Fitting an antibody to a TfuA-like protein

A tyrosine on a helix near the end of the target chain sits where the antibody's two variable domains meet, with side chains from both reaching toward it. The target is a TfuA-like core domain-containing protein from Methanomassiliicoccus, possibly just one domain of it, and the binder is an antibody Fv. Every structure and binding effect here is predicted from modelled interfaces, not measured.

Target sequence: MTTFVYVGPSMPHEDACKILNAEYLPPVKRGDLQNIPDDVDTVVIIDGVLLNDAAVGHREILSLLKSGINVIGGGSMGALRAAELGSFGMKGLGRIYEEYKSGRVDGDDEVVLAYDPFSLAPLSEPLINFRLNLYEAVNNDVISKNVADEIISALKKVYYPHRTDKKFTEIVSLFLNEPECGSFLTYWNYNFKDYKNLDAKIILESLKK

Starting design: VH: EVQLVQSGPELKKPGASVKVSCKASGYTFTSYIMNWVRQAPGQGLEWMGWIITLTGKPTYADDFKGRFVFSLDTSVSTAYLQISSLKAEDTAVYYCERPSRYSNWGQGTLVTVSS VL: DIQVTQSPSSLSASVGDRVTITCITSTDINYFLNWYQQKPGKVPKLLISGADDLKPGVPSRFSGSGSGTDFTLTISSLQPEDVATYYCLQIYGASLTFGQGTKVEIK

The two are predicted to dock like this:
């Protein structure tokens, strides 16, 4: 039996295949789940297209669940869908899923990003990665909660394809003076975690036989 | 792929100046700070300071205030270390380092100060 | 400046031995300590950030622990390729400080 994994900007397919033998597909879009081959028993949704009418709908996922297919979500769009459909049998894994499940974050703006449609490489950073890393910095007393909240608020006003590491650095430099700006950026540069990648790894590791 | 490629080795006389370059590729240069680190022959690593590549603002360790100057040319994604009034004790390998999840290091530039 | 005292300055151990290296800081630096490995003739490599966060591609026999002022790098089973000098780096505040290094050799 075969596993389908929909992933792109969260983890390159060549890295993912080193963890788990599976069929790796680009970010899921509307209609993709309607023609799943009979030999597929597991569908993993990590990345998906989040534009309006192009996003995979709840009905497509529910149809898979009714057919007895094991559906697992996490990392990006999959995390949001797993939090929405958990009561219908969709499984969720990873830190971003837990943030949605608990209600600490809401909405697709947290996970939306721009990516290259050919290489699948990310061109921007999802808001959730900034948020979770800023929470960690606050917990470690690297930056005050007030400044972290101002940075998050400024990032939310940025159109999502422009939420880049450079834009983040620009925003930080507006709220911190030297030497605090350099100290924070040093911490950030060394300790930044890509939670969608880490969550993808957690999901793939969980499926090893 | 992130790469930091430094200029080649330098042989200088006391009192001269040297300018070490560190050309970055594979990432957005202004998104990460750049550290400079010294290692004298047979000795440990010594942090010299950083420069915020977005703003050009340097910070120097106390022992490196004065004769050591960090600068940038963002148009070619390059950081520079200039050492003036060279002394024999400046003989060392000088590294640029990008703080990151992987900590990317330049290959090092040997500066030898000898009469 | 925050002082960092690293010990021992050198050690010699057999393949398979458990190796422990310590760094002690003059003030509380929370978790803001990195560990580096520098093999002979090579550039330094980051092994651990944030005292205990093992970086991608680093063998699992390496681990870090500690917080505040006392920090430890452990190699659970020393391998021949682990011959190197190890450094800690405190990244707290407006200046950074390397420990003086620990040279690890095989008997």
């Amino acid at each position: 039996m075969t596993t389908f994994v929909y992933v792109g900007p969260s983890m390159p397919h060549e890295d993912a295949c080193k963890i788990l033998n599976a069929e790796y597909l680009p970010p899921v879009k509307r209609g993709d789940l309607q023609n799943i081959p009979d030999d597929v028993d597991t569908v993993v949704i990590i990345d998906g297209v989040l534009l309006n009418d192009a996003a995979v709908g709840h009905r497509e996922i529910l149809s898979l669940l009714k057919s007895g297919i094991n559906v697992i979500g996490g990392g990006s769009m999959g995390a949001l869908r797993a939090a929405e459909l958990g009561s219908f049998g969709m499984k969720g894994l990873g830190r971003i899923y837990e943030e949605y499940k608990s209600g600490r974050v809401d909405g697709d703006d947290e996970v939306v990003l721009a990516y290259d449609p050919f290489s699948l490489a990310p061109l921007s950073e999802p808001l959730i990665n900034f948020r979770l890393n800023l929470y960690e910095a606050v917990n470690n007393d690297v930056i005050s909660k007030n400044v972290a909240d101002e940075i998050i608020s400024a990032l939310k006003k940025v159109y999502y394809p422009h939420r880049t590491d450079k834009k983040f650095t620009e925003i930080v430099s507006l709220f911190l003076n030297e030497p605090e700006c350099g100290s924070f950026l040093t911490y950030w540069n060394y300790n930044f975690k890509d939670y969608k990648n880490l969550d993808a790894k957690i999901i793939l590791e969980s499926l090893k036989k | 792929e992130v790469q930091l490629v430094q200029s080649g080795p330098e042989l200088k006389k006391p009192g001269a100046s040297v300018k070490v370059s560190c050309k970055a590729s594979g990432y957005t240069f202004t998104s990460y700070i750049m550290n400079w680190v010294r290692q004298a022959p047979g000795q440990g690593l010594e942090w010299m300071g950083w420069i915020i590549t977005l703003t050009g603002k340097p910070t120097y360790a106390d022992d490196f205030k004065g004769r050591f100057v960090f600068s940038l040319d963002t148009s070619v994604s390059t950081a520079y270390l200039q050492i003036s009034s060279l002394k024999a004790e400046d003989t060392a390998v000088y590294y640029c380092e990008r703080p990151s999840r992987y900590s990317n290091w330049g290959q090092g530039t040997l500066v030898t100060v000898s009469s | 400046d925050i002082q960092v005292t690293q010990s021992p300055s050198s050690l010699s151990a057999s393949v398979g031995d458990r190796v422990t290296i310590t760094c002690i800081t003059s003030t509380d630096i929370n978790y803001f300590l990195n560990w580096y490995q520098q093999k002979p003739g090579k550039v330094p490599k980051l092994l651990i950030s944030g005292a205990d966060d093992l970086k991608p591609g680093v063998p699992s026999r390496f681990s870090g622990s500690g917080s505040g002022t006392d920090f430890t790098l452990t190699i659970s089973s020393l391998q021949p390729e682990d011959v190197a000098t190890y450094y800690c780096l405190q990244i707290y505040g407006a200046s950074l400080t390397f420990g003086q290094g620990t040279k690890v050799e095989i008997k």

Numbering runs sequentially along each chain. Antibody residues are labelled VH or VL, and all others belong to the target.

That tyrosine is Tyr190. At the start it hydrogen bonds with VH Asn35, VH Glu97 and VL Tyr36, and rests against VH Pro99 and VL Ile91. The first two VH loops cover the helix running from Asp165 to Glu170 and the stretch from Glu178 to Thr186, while the first VL loop lies by Asn140.

Q: Is predicted binding gained or reduced with VH proline 99 to glycine?

A: Reduced, sharply. VH Pro99, in CDR-H3, lies against Asn189 and Tyr190, and with glycine the model finds no convincing way to dock the antibody. Glycine removes the ring and frees the backbone, which may unsettle the next two residues, both hydrogen bonded to the Asn189 backbone.

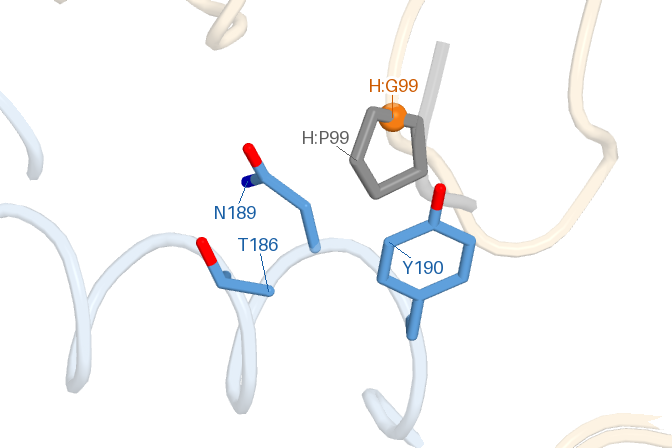
VH proline 99 to glycine near Thr186, Asn189 and Tyr190, with the old side chain gray, the new one orange and target residues blue. The close-ups each come from a single predicted structure, whose polar contacts are dashed; some don't hold up in repeat predictions, and the text doesn't count them.

Q: Is VL leucine 89 to tryptophan expected to enhance or reduce affinity?

A: Neither is expected, so the starting design stays. This CDR-L3 position only grazes Tyr190 with either side chain. The larger ring adds no real contact, while VL Tyr36 loses its hydrogen bond to Tyr190 and VL Leu96 leaves Thr186, at no evident cost.

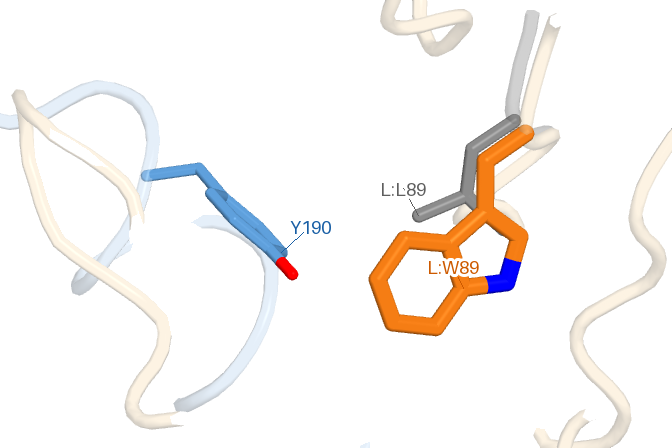
VL leucine 89 to tryptophan, shown with Tyr190.

Q: With VH leucine 54 to arginine and VH glutamate 97 to tyrosine, is the antibody predicted to bind more tightly than the best design so far?

A: No, far less tightly, and its modelled placement is unreliable. VH Leu54 in CDR-H2 normally leans on Thr169 and Glu170, and VH Glu97 in CDR-H3 hydrogen bonds to Tyr190. A bulky ring replacing the glutamate could crowd Tyr190, but this trial cannot separate the two changes.

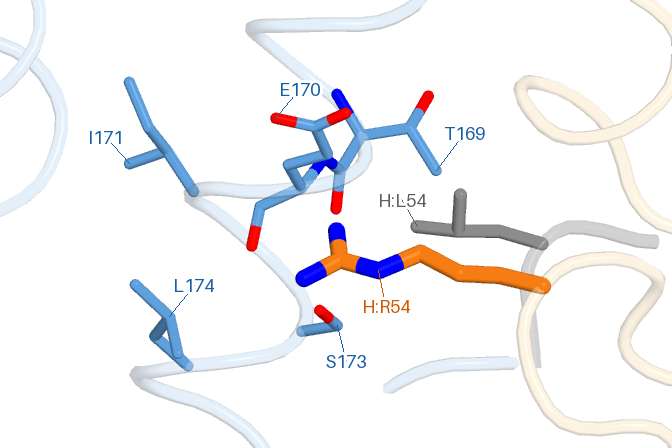
VH leucine 54 to arginine near Thr169, Glu170 and Ser173, with the variant laid onto the earlier design's pose.

Q: Does VL isoleucine 91 to asparagine improve, impair or maintain modelled binding?

A: It likely maintains it, and the change is not kept. The isoleucine in CDR-L3 sits against Tyr190, whereas the polar asparagine hardly reaches it. This hydrophobic contact seems to matter little in the starting design.

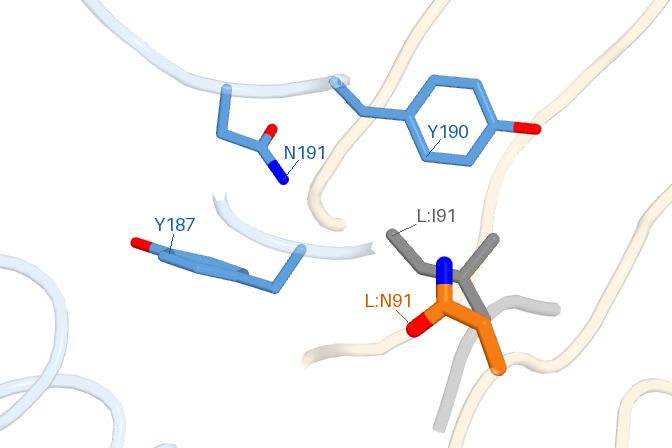
VL isoleucine 91 to asparagine beside Tyr187, Tyr190 and Asn191.

Q: Is computed binding gained or reduced with VL glycine 50 to aspartate?

A: Neither; it is about the same, and glycine stays. Both residues merely brush Asn191 from CDR-L2, so the new charge has no clear partner. Hydrogen bonds from VH Ser31 to Thr169 and from VL Tyr36 to Tyr190 drop out. That makes two trials in which the latter bond appears dispensable.

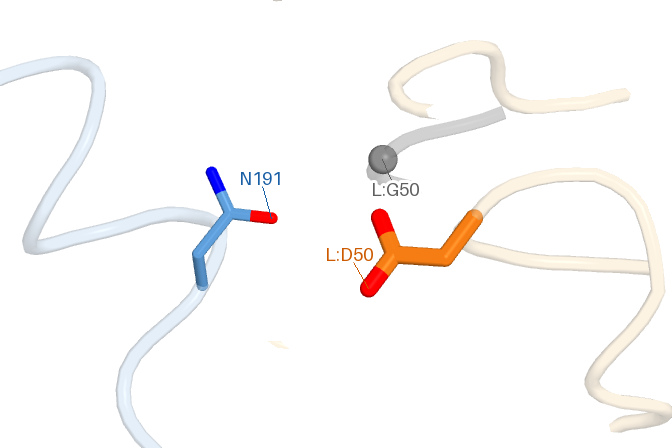
VL glycine 50 to aspartate, shown with Asn191.

Q: Are VH isoleucine 33 to proline and VL glycine 50 to serine, together, expected to enhance or reduce affinity?

A: They are expected to reduce it, so both are dropped. VH Ile33 in CDR-H1 covers Leu185 and Thr186 and makes a backbone hydrogen bond to Asn189. Proline, which has no backbone NH, keeps only the Leu185 contact, and VH Ile52 also loses touch with Gly182.

The serine gains a hydrogen bond to Asn191, and others form from VH Tyr32 to Asp165 and from VL Lys55 to the Tyr190 backbone. Lost packing may outweigh those bonds, though neither change is tested alone.

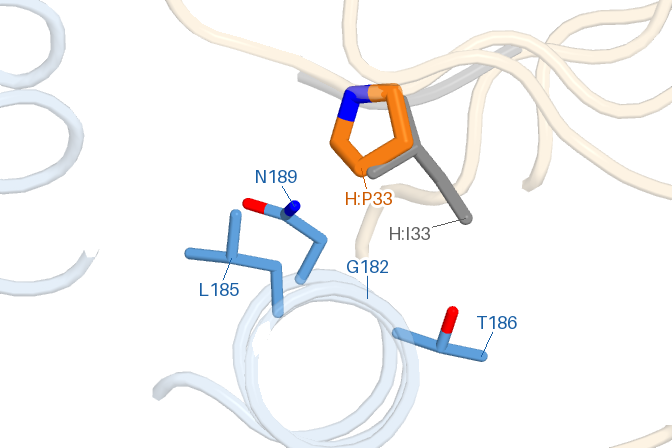
VH isoleucine 33 to proline among Gly182, Leu185, Thr186 and Asn189.

Q: Is the VH arginine 101 to tyrosine variant predicted to bind more tightly than the best design so far?

A: No, much less tightly, with no trustworthy pose. VH Arg101 meets Asn189 backbone to backbone, a bond tyrosine could also make, so the contacts do not explain the loss. Perhaps the arginine helps shape CDR-H3.

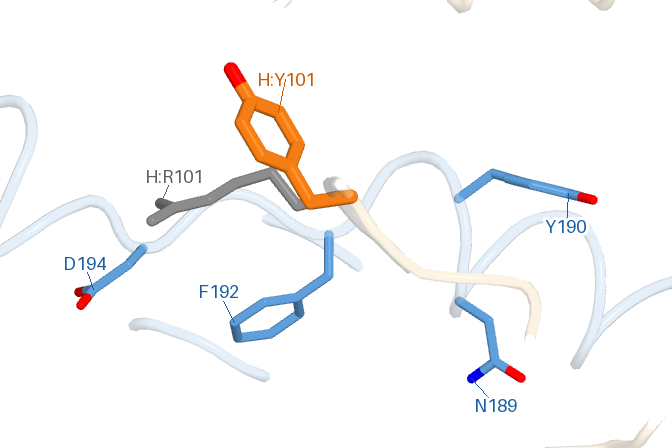
VH arginine 101 to tyrosine near Asn189, Tyr190, Phe192 and Asp194.

Q: Does VH isoleucine 52 to arginine improve, impair or maintain predicted binding?

A: It likely improves it, and this becomes the best design so far. The isoleucine in CDR-H2 rests on Cys181 and Gly182. Arginine reaches farther, hydrogen bonding to Ser173 and lying along Glu178, with which it forms a salt bridge. A long, positive side chain seems well matched to this acidic loop residue.

Nearby, VH Ile33 trades Thr186 and its bond to Asn189 for contact with Gly182, and VH Pro99 eases off Asn189. New hydrogen bonds join VH Tyr32 to Asp165 and VL Ser49 to the Tyr190 backbone.

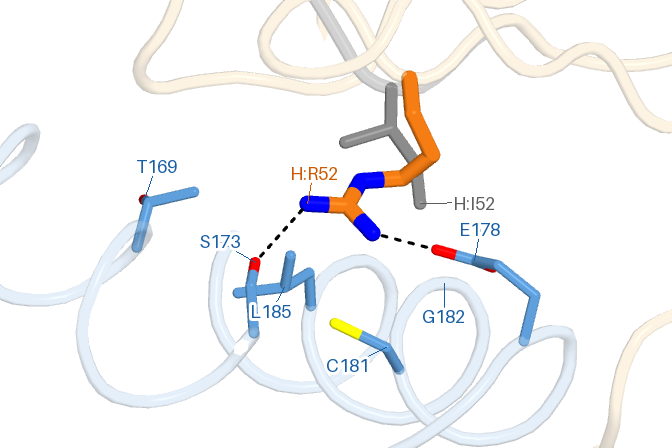
VH isoleucine 52 to arginine, shown with Ser173, Glu178, Cys181 and Gly182.

Q: Is predicted binding gained or reduced with VL tyrosine 31 to arginine plus VL glycine 93 to serine?

A: Gained, and both changes join VH Arg52. The local contacts offer little explanation. VL position 31, in CDR-L1, only skims Asn140 before and after, and VL Ser93 in CDR-L3 loses the backbone hydrogen bond that glycine makes to Ser183. Elsewhere VH Lys57 settles against Glu178 and VL Ile91 against Thr186. The antibody may sit a little better overall, but neither change can claim the credit.

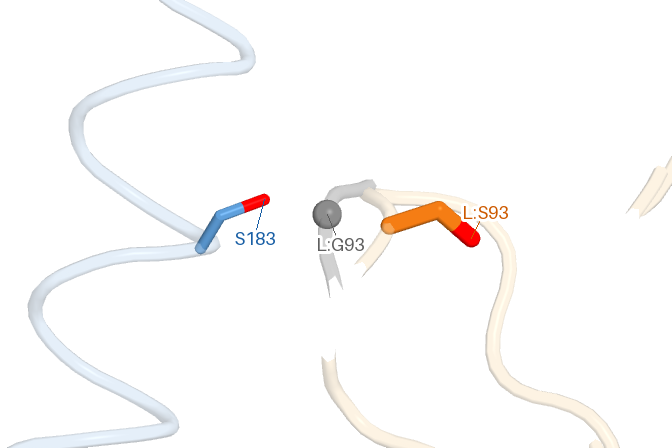
VL glycine 93 to serine beside Ser183.

Q: Are VH serine 31 to aspartate and VH arginine 52 to glutamate expected to enhance or reduce affinity?

A: They are expected to reduce it greatly, leaving the pose in doubt. VH Ser31 in CDR-H1 touches Asp165 and hydrogen bonds with Lys166 and Thr169, while VH Arg52 pairs with Glu178. Each change puts a negative charge beside an acidic target residue, and the second also removes the salt bridge. Repulsion is a plausible cause, at either position or both.

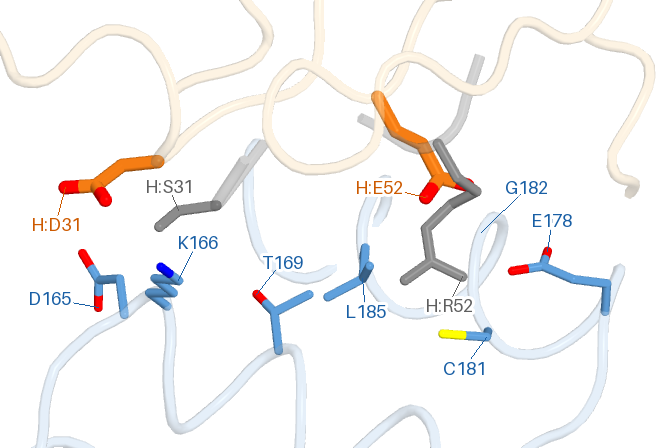
VH serine 31 to aspartate and VH arginine 52 to glutamate, with Asp165, Lys166, Thr169 and Glu178.

Q: Is the VH serine 100 to glutamate variant predicted to bind more tightly than the best design so far?

A: No, far less tightly, and no credible complex emerges. By now VH Ser100 has only glancing contact with Asn189 and Tyr190, so lost contacts cannot account for this. A longer, charged side chain may be hard to accommodate in this short CDR-H3.

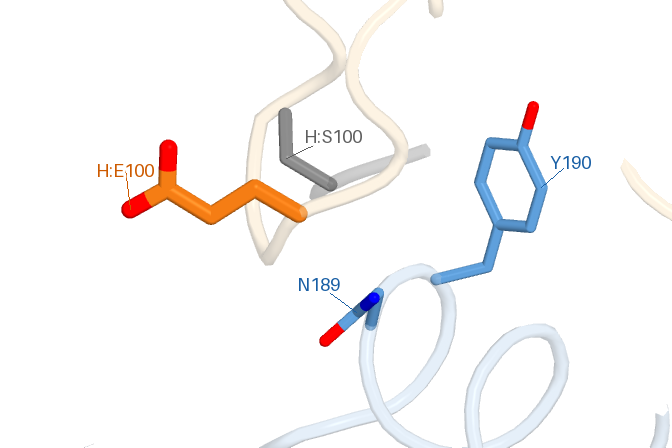
VH serine 100 to glutamate next to Asn189 and Tyr190.

Q: Does VL phenylalanine 32 to serine improve, impair or maintain computed binding?

A: It likely improves it, and the change is carried forward. The phenylalanine in CDR-L1 presses on Asn140, Val142 and Tyr187, while serine scarcely reaches the last two. However, VL Asn30 now lies against Asn140 and hydrogen bonds to the Asn139 backbone, and VH Trp50 regains contact with Ser183. Removing the ring may let the loop settle closer, which would explain why giving up contacts helps.

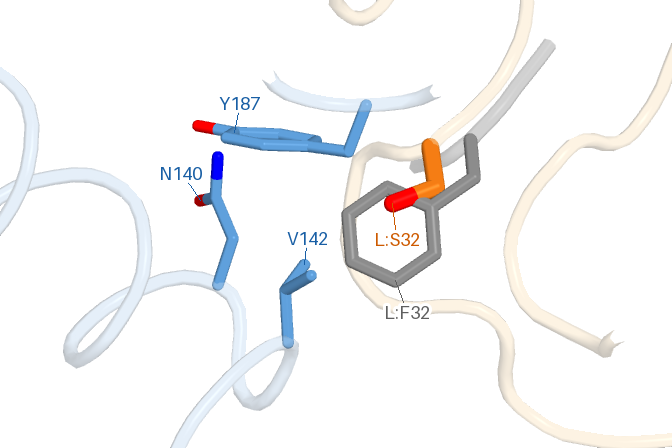
VL phenylalanine 32 to serine near Asn140, Val142 and Tyr187.

Q: Is modelled binding gained or reduced with VH tyrosine 32 to valine?

A: Neither; it is roughly unchanged, and tyrosine stays. From CDR-H1, the tyrosine hydrogen bonds to Asp165 and rests on Asn189. Valine loses the bond and barely reaches Asn189, while VH Ser31 swaps its hydrogen bond to Lys166 for simple packing. The tyrosine's contacts appear to contribute little.

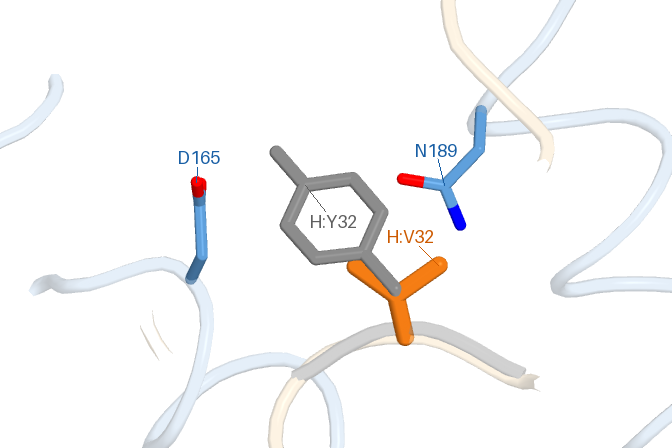
VH tyrosine 32 to valine, shown with Asp165 and Asn189.

Q: Are VH glutamate 97 to tyrosine and VL arginine 31 to threonine expected to enhance or reduce affinity?

A: They are expected to reduce it heavily, and the model cannot place the antibody with confidence. In the best design so far, VL Arg31 has come to form a salt bridge with Glu136 and a hydrogen bond to Asn140. Threonine is short and uncharged, and the other change removes the glutamate that bonds to Tyr190. Both variants carrying VH Tyr97 fare very badly, which casts suspicion on it, but each includes a second change.

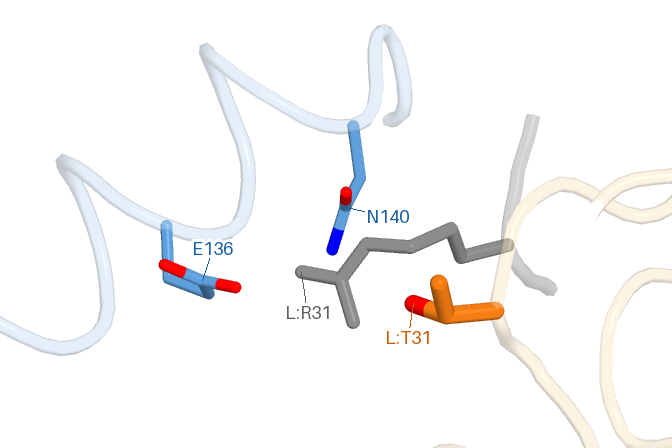
VL arginine 31 to threonine beside Glu136 and Asn140.

The best design overall carries VH isoleucine 52 to arginine, VL tyrosine 31 to arginine, VL phenylalanine 32 to serine and VL glycine 93 to serine. Its predicted binding is far better than the starting design's, and its interface is modelled with confidence.

Final design: VH: EVQLVQSGPELKKPGASVKVSCKASGYTFTSYIMNWVRQAPGQGLEWMGWIRTLTGKPTYADDFKGRFVFSLDTSVSTAYLQISSLKAEDTAVYYCERPSRYSNWGQGTLVTVSS VL: DIQVTQSPSSLSASVGDRVTITCITSTDINRSLNWYQQKPGKVPKLLISGADDLKPGVPSRFSGSGSGTDFTLTISSLQPEDVATYYCLQIYSASLTFGQGTKVEIK

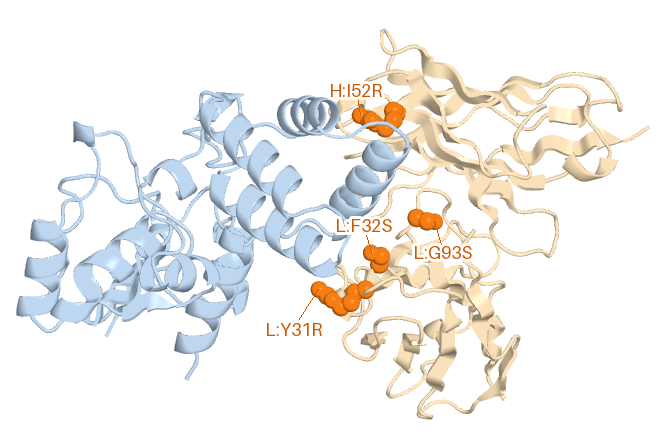
The whole final complex, with the target pale blue, the antibody pale orange and side chains that differ from the start as orange spheres.

So what does this target want? The predictions favor holding Asn189 and Tyr190 with CDR-H3 as it stands: proline at VH 99, a small serine at VH 100, arginine at VH 101 and probably glutamate at VH 97. Around that center they favor long, positive side chains facing the target's acids, most clearly VH Arg52 at Glu178 and more tentatively VL Arg31 at Glu136. They prefer serine to a bulky ring at VL 32, and are consistent with keeping hydrophobic VH Ile33 over Leu185 and Thr186 and VH Leu54 against Thr169.

VH 32 and VL 50, 89 and 91 tolerate the single changes tried without predicted gain. The predictions argue against glycine at VH 99, glutamate at VH 100 and tyrosine at VH 101 and, on the evidence of paired changes, against tyrosine at VH 97 and negative charges facing Asp165 and Glu178.